The target is a steroid delta-isomerase from Bacteroidota, possibly a single domain of the full protein. Its site spans helix, strand and loop. Helical residues supply a hydrophobic patch bordered by arginines, the strands add a mixture of nonpolar and polar side chains, and the loops carry both acidic and basic groups.

Target sequence: MAQESIETIAEKLAQEQLDAYNNRDADAFILPYAENVKVFNFPDQLLYEGRDEMYGLYGRMFSRTPDLHCKLVNRIVLGNTVIDQEEVTIRKEEPPMRAIAIYKIIDGKIAEVYFIRED

Starting nanobody sequence: EVQLVESGGGLVQAGDSLRLSCTASGRLSSKYVVAWFRQAPGKEREFVSVIYLSNGDTDYADSVRGRFSISADSAKNTVYLQMNSLKPEDTAVYYCAVARKGYGLLPELVEIYTHWGQGTQVTVSS

The two are predicted to dock like this:
Amino acid sequence: MAQESIETIAEKLAQEQLDAYNNRDADAFILPYAENVKVFNFPDQLLYEGRDEMYGLYGRMFSRTPDLHCKLVNRIVLGNTVIDQEEVTIRKEEPPMRAIAIYKIIDGKIAEVYFIRED
Amino acid sequence: EVQLVESGGGLVQAGDSLRLSCTASGRLSSKYVVAWFRQAPGKEREFVSVIYLSNGDTDYADSVRGRFSISADSAKNTVYLQMNSLKPEDTAVYYCAVARKGYGLLPELVEIYTHWGQGTQVTVSS
């Protein structure tokens, strides 16, 4: 039997939510996240917490942004941490927003997210 | 630095309309989103509406959708909230706030807004 490494599990969860994001599928989007997930602006400004809160926020965002697409530019995986460098298209006619998302995996779920966004 | 001043609040009766204005001291360029929030006594600030200055897109809280309309006049550096069919539960202090558009994907989050006005009182009597 093959036992997945923590890094393989972490990257799989990060990829699953990214794929759901790019399909604007809120039901699929929340599945990799812990029920009590905490989401921050880096380093420590809490933005919201809870998978139920995430579902409402992202459901509304997905419905208002039909051109939404997040391009993964680069990914770093170290232990239970995944760092994604992203370019997010919100409108086709505008330049993408550049961002970093940091995911911490605890007990097989994404438990913490930290965002760095370009001014 | 952007400074925001709200105006247009007042005392009205149920069914009336009011228009709130939010005038900025600095230029409201396309890199900003502007939102209205409100806070009733004993309650937390709640999202009312947002306008994305880059493309004019708008969104609304469900409690006000169809009754309130947000708009912007870039020449006057002003964002408006037209409030129609007012109800007693709309009674609150109304605040305008700005954020950079990169943070505006989740406009309901109070924490993304860096500049806030002082607020204007709207009171709707039954």

Residues are numbered sequentially along each chain, without an antibody numbering scheme. The nanobody meets the site through its CDR2 and CDR3 loops. All structures and rankings here come from a computer model, and none is measured. Each mutant is compared with the parent sequence, meaning the best design up to that point.

## Tyr52 to leucine

Leucine in place of Tyr52, in the binder's CDR2, gives a predicted loss. The tyrosine hydrogen-bonds to the target's Arg64, whereas leucine only grazes target Arg91. A shorter side chain with no polar group cannot make that bond, which probably accounts for the result.

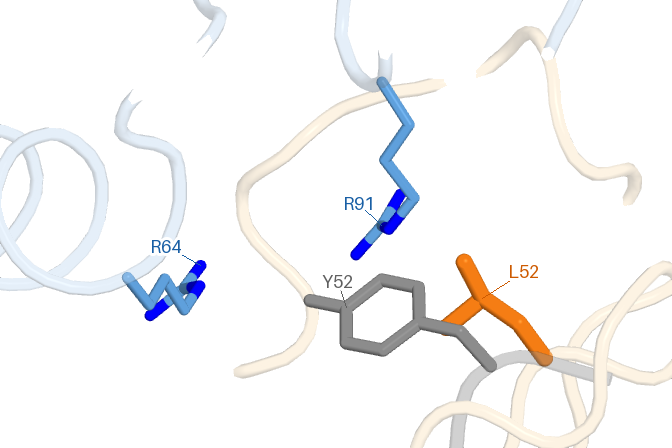
Leucine in place of Tyr52 near target Arg64 and Arg91, with the old side chain gray, the new one orange and the target's residues blue. In every panel, a dashed line is a polar contact in that particular model; the discussion ignores those that don't recur across predictions.

## Pro107 to tyrosine

With tyrosine in place of Pro107 in CDR3, the mutant ranks worse. Proline rests against target Arg64, but tyrosine finds no lasting contact and the pose shifts. The binder's Leu105 loses its backbone hydrogen bond to Arg64, and its Leu106 leaves target Leu57 and Met61. CDR2 gains some packing against target Arg91 and Glu94, although this brings the binder's Asp57 near the like charge of Glu94. Proline's rigid ring may hold CDR3 in the shape its neighbours need.

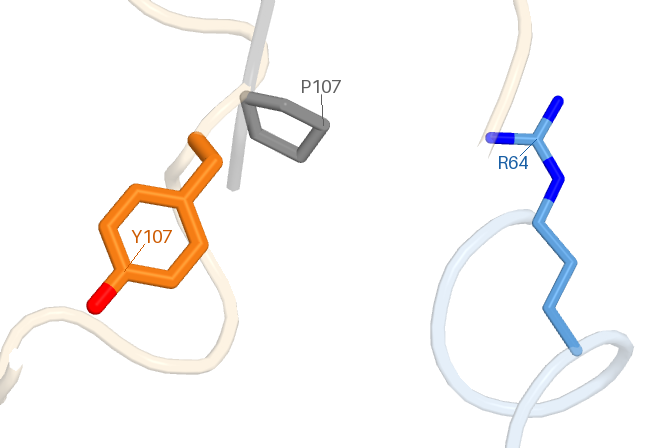
Tyrosine in place of Pro107, with target Arg64.

## Asp59 to lysine

Lysine in place of Asp59 in CDR2 is expected to hurt badly. The aspartate forms a salt bridge with target Arg64, and the mutant cannot be placed on the target with confidence. The likely cause is charge reversal, which turns attraction to the arginine into repulsion.

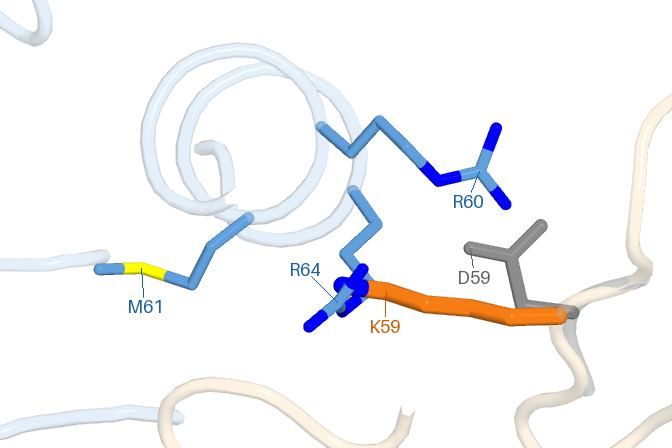
Lysine in place of Asp59, overlaid on the parent's pose, with target Arg60, Met61 and Arg64.

## Ser54 to histidine

Histidine in place of Ser54 in CDR2 brings a predicted gain. Both residues hydrogen-bond to target Glu94, so the visible differences lie elsewhere. The binder's Asn55 now also bonds to Glu94, its Asp57 packs against target Arg91, and its Tyr103 reaches target Asn41. The larger imidazole may seat the loop better while still serving as a donor to the carboxylate. His54 is carried forward.

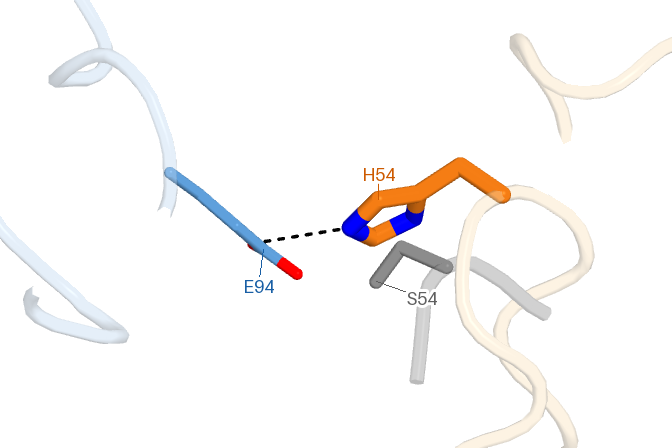
Histidine in place of Ser54, with target Glu94.

## Arg100 to leucine

The mutant with leucine in place of Arg100 in CDR3 ranks far lower. Either side chain only brushes target Asp119, yet the pose shifts, and the direct contacts do not explain so large a drop. Arginine may support the loop's shape or offer a favorable charge near the aspartate.

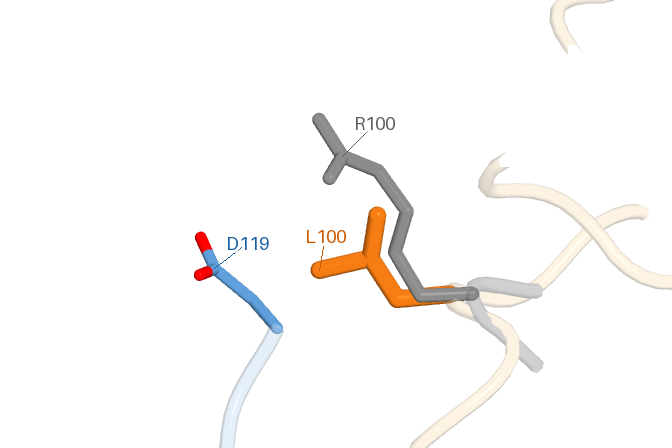
Leucine in place of Arg100, with target Asp119.

## Glu108 to lysine

Lysine in place of Glu108 in CDR3 causes a large predicted loss. The glutamate lies against target Leu57 and forms salt bridges with target Arg60 and Arg64. With lysine, the model finds no reliable binding arrangement. A positive charge facing these arginines is presumably repelled, much as at binder position 59.

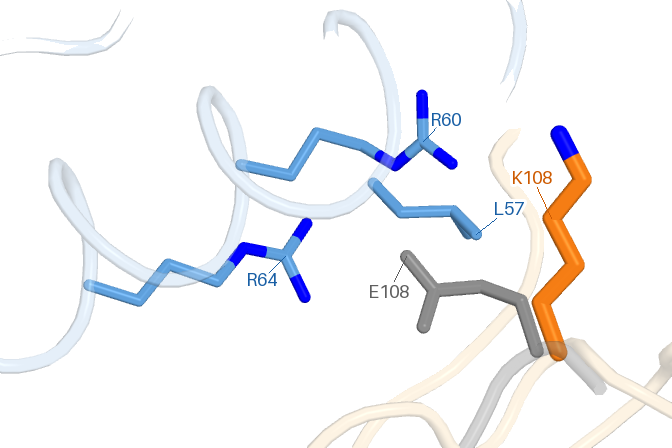
Lysine in place of Glu108, with target Leu57, Arg60 and Arg64.

## Tyr103 to phenylalanine

With phenylalanine in place of Tyr103 in CDR3, the design ranks much worse. Tyrosine packs against target Asn41 and Arg117, while the mutant's placement is uncertain. Only a hydroxyl group is removed, and no hydrogen bond from it to the target appears in the parent, so the contacts leave the size of the effect unexplained. Its extra reach or polarity may matter beside these polar residues.

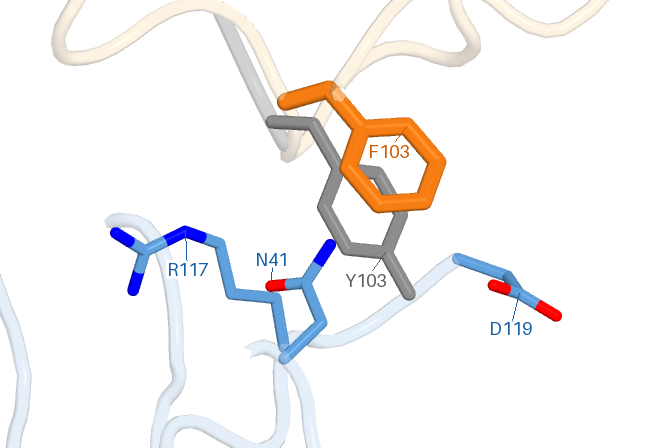
Phenylalanine in place of Tyr103, overlaid on the parent's pose, with target Asn41, Arg117 and Asp119.

## Glu111 to asparagine

Asparagine in place of Glu111 in CDR3 is expected to help. The backbone hydrogen bond to target Gln45 survives, and asparagine adds a bond to the backbone of target Leu46. Glutamate's packing against target Leu47 is lost, as is the contact between binder Asp57 and target Arg91. A short, neutral amide can both donate and accept hydrogen bonds, which plausibly suits an exposed strand better than a carboxylate does. Asn111 joins His54 in the parent sequence.

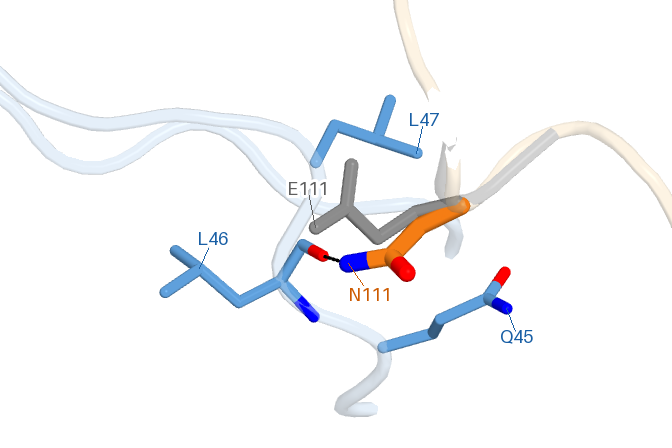
Asparagine in place of Glu111, with target Gln45, Leu46 and Leu47.

## Leu109 to aspartate

A large predicted loss follows from aspartate in place of Leu109 in CDR3. Leucine sits against target Tyr48 and Leu57. The mutant adopts a different pose, in which aspartate forms salt bridges with target Arg60 and Arg64. The carboxylate seems poorly suited to the original nonpolar surroundings, and its new ion pairs do not make up for the change.

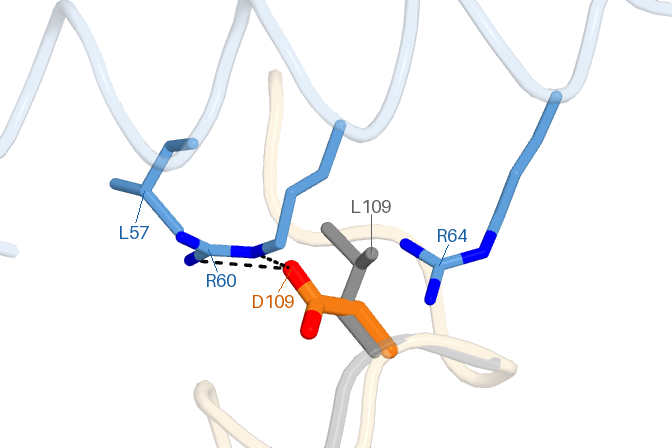
Aspartate in place of Leu109, with the parent binder overlaid on the new pose, near target Leu57, Arg60 and Arg64.

## Ile112 to leucine

Leucine in place of Ile112 in CDR3 ranks lower. Isoleucine makes only glancing contact with target Leu47, and leucine packs against it more fully, but the binder's Tyr103 loses touch with target Asn41. Moving the side chain's branch point may disturb the loop enough to outweigh the local improvement.

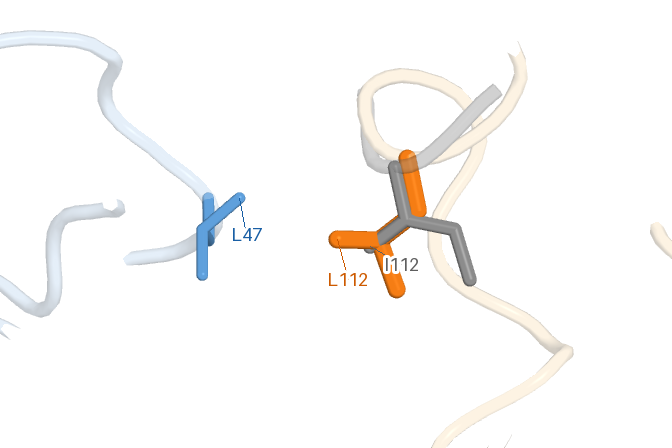
Leucine in place of Ile112, with target Leu47.

## Leu109 to valine

Valine in place of Leu109 yields a predicted gain. It keeps the contact with target Leu57 and exchanges target Tyr48 for Leu47, which the binder's Asn111 now also packs against. Unlike aspartate, valine preserves the position's hydrophobic character, and its smaller size may let the loop settle closer to the strand. Val109 is kept in the parent sequence.

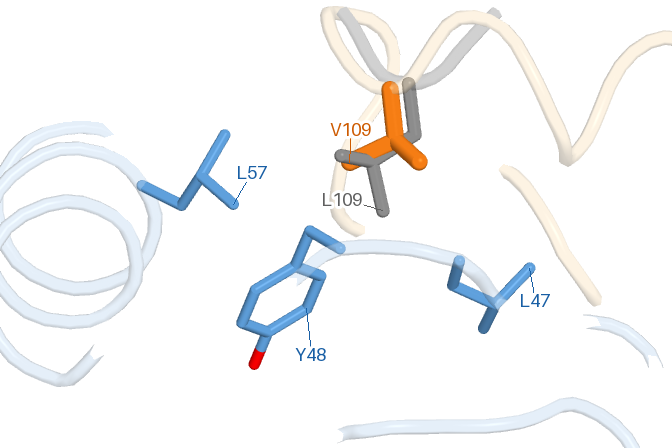
Valine in place of Leu109, with target Leu47, Tyr48 and Leu57.

## Leu106 to proline

Proline in place of Leu106 in CDR3 is expected to hurt severely. Leucine nestles among target Leu57, Tyr58 and Met61, whereas the mutant has no dependable pose. Proline probably lacks the reach to fill this hydrophobic patch, and it may also distort the backbone next to the binder's Pro107.

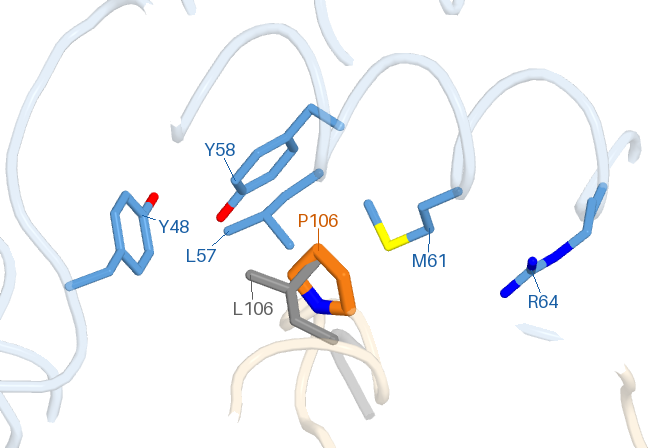
Proline in place of Leu106, with target Tyr48, Leu57, Tyr58, Met61 and Arg64.

## Asn55 to lysine

With lysine in place of Asn55 in CDR2, the mutant ranks far worse. Asparagine hydrogen-bonds to target Glu94, but lysine hardly touches it despite their opposite charges. The binder's Tyr103 also loses its contact with target Asn41. The long side chain may be unable to bring its amine to the spot where the short amide fits.

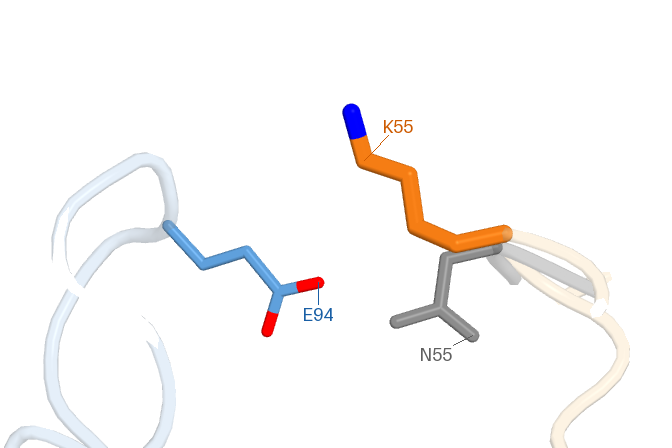
Lysine in place of Asn55, with target Glu94.

## Leu106 to valine

Valine in place of Leu106 produces a large predicted loss. Leucine's packing against target Leu57, Tyr58 and Met61 gives way to faint contacts with Leu57 and Arg64. Together with the proline mutant, this suggests that being nonpolar is not enough here: the side chain must also be long enough to reach into the patch.

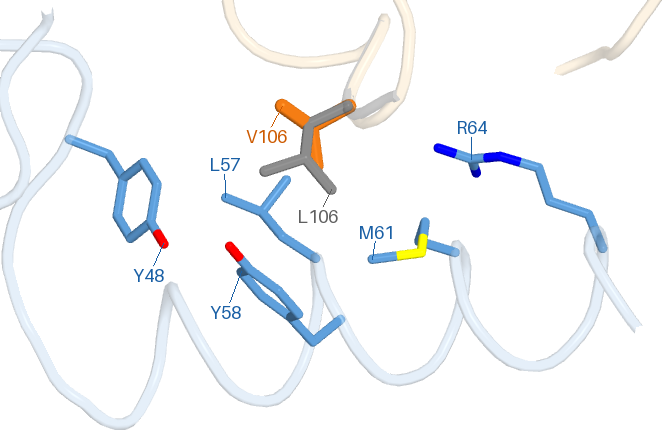
Valine in place of Leu106, with target Tyr48, Leu57, Tyr58, Met61 and Arg64.

## Tyr103 to tryptophan

The mutant with tryptophan in place of Tyr103 ranks higher. The indole retains the contacts with target Asn41 and Arg117 and extends to target Leu47 and Phe115. Broader packing is the likely benefit. Tryptophan and tyrosine are both larger than phenylalanine and both carry a polar group, so either property could contribute to the preference at this position. Trp103 enters the parent sequence.

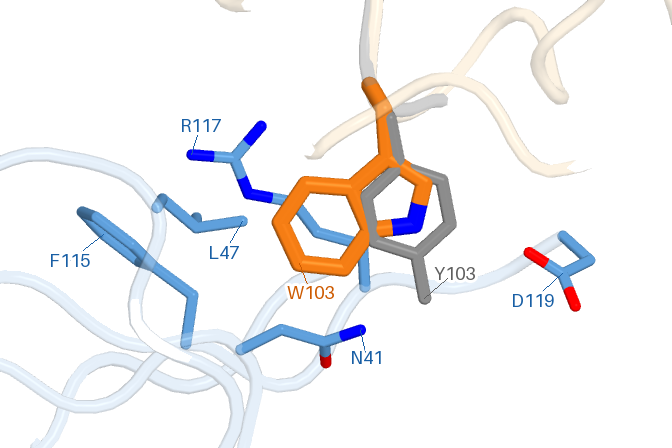
Tryptophan in place of Tyr103, with target Asn41, Leu47, Phe115, Arg117 and Asp119.

## His54 to tyrosine

Tyrosine in place of His54 ranks worse. Histidine hydrogen-bonds to target Glu94, while tyrosine merely lies against it. Since serine also makes the bond, tyrosine's hydroxyl is probably held too far out to do so, and ring packing alone seems a poor substitute.

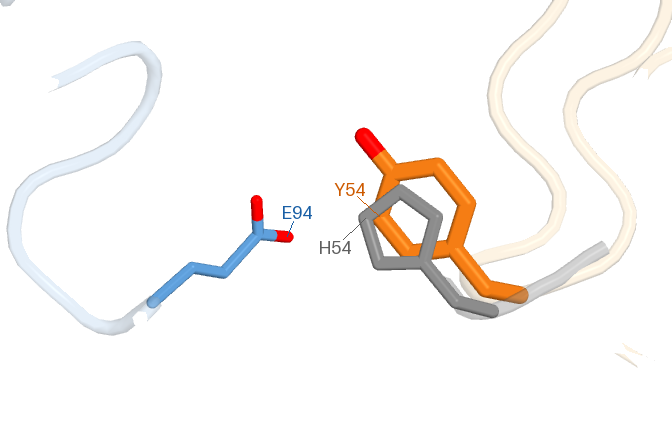
Tyrosine in place of His54, with target Glu94.

## The final design

The best design combines His54, Trp103, Val109 and Asn111. It ranks far better than the starting nanobody, and its interface is predicted with confidence.

Final sequence: EVQLVESGGGLVQAGDSLRLSCTASGRLSSKYVVAWFRQAPGKEREFVSVIYLHNGDTDYADSVRGRFSISADSAKNTVYLQMNSLKPEDTAVYYCAVARKGWGLLPEVVNIYTHWGQGTQVTVSS

In this model, the binder's Asp57 also forms a salt bridge with target Arg91, its Arg100 packs against target Asp119, and the backbone of its Gly102 hydrogen-bonds to target Arg117.

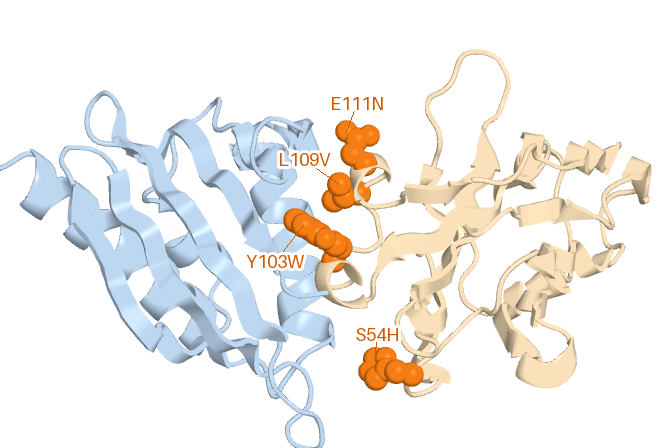
The whole final complex, with the target pale blue, the binder pale orange and the side chains that differ from the start as orange spheres.

## What the target wants from a binder

The predictions favor a hydrophobic CDR3 core flanked by well-placed polar groups. Binder position 106 needs leucine's reach into the patch of target Leu57, Tyr58 and Met61, with binder Leu105 and Pro107 packing on either side. Position 109 does best with a compact nonpolar valine, and position 103 with tryptophan spanning target Asn41, Leu47, Phe115 and Arg117.

Around this core, the predictions favor acids at binder positions 59 and 108 facing the target's helical arginines, with binder Tyr52 retained. Target Glu94 is best met by hydrogen-bond donors of suitable length, His54 and Asn55, and the strand at target Gln45 and Leu46 by the amide of Asn111. The binder's Arg100 and Ile112 are worth keeping despite their modest contacts.

The changes expected to hurt most are positive charges facing target Arg60 and Arg64 and, on the binder, a shorter side chain at 106, an acid at 109, phenylalanine at 103, leucine at 100 and lysine at 55.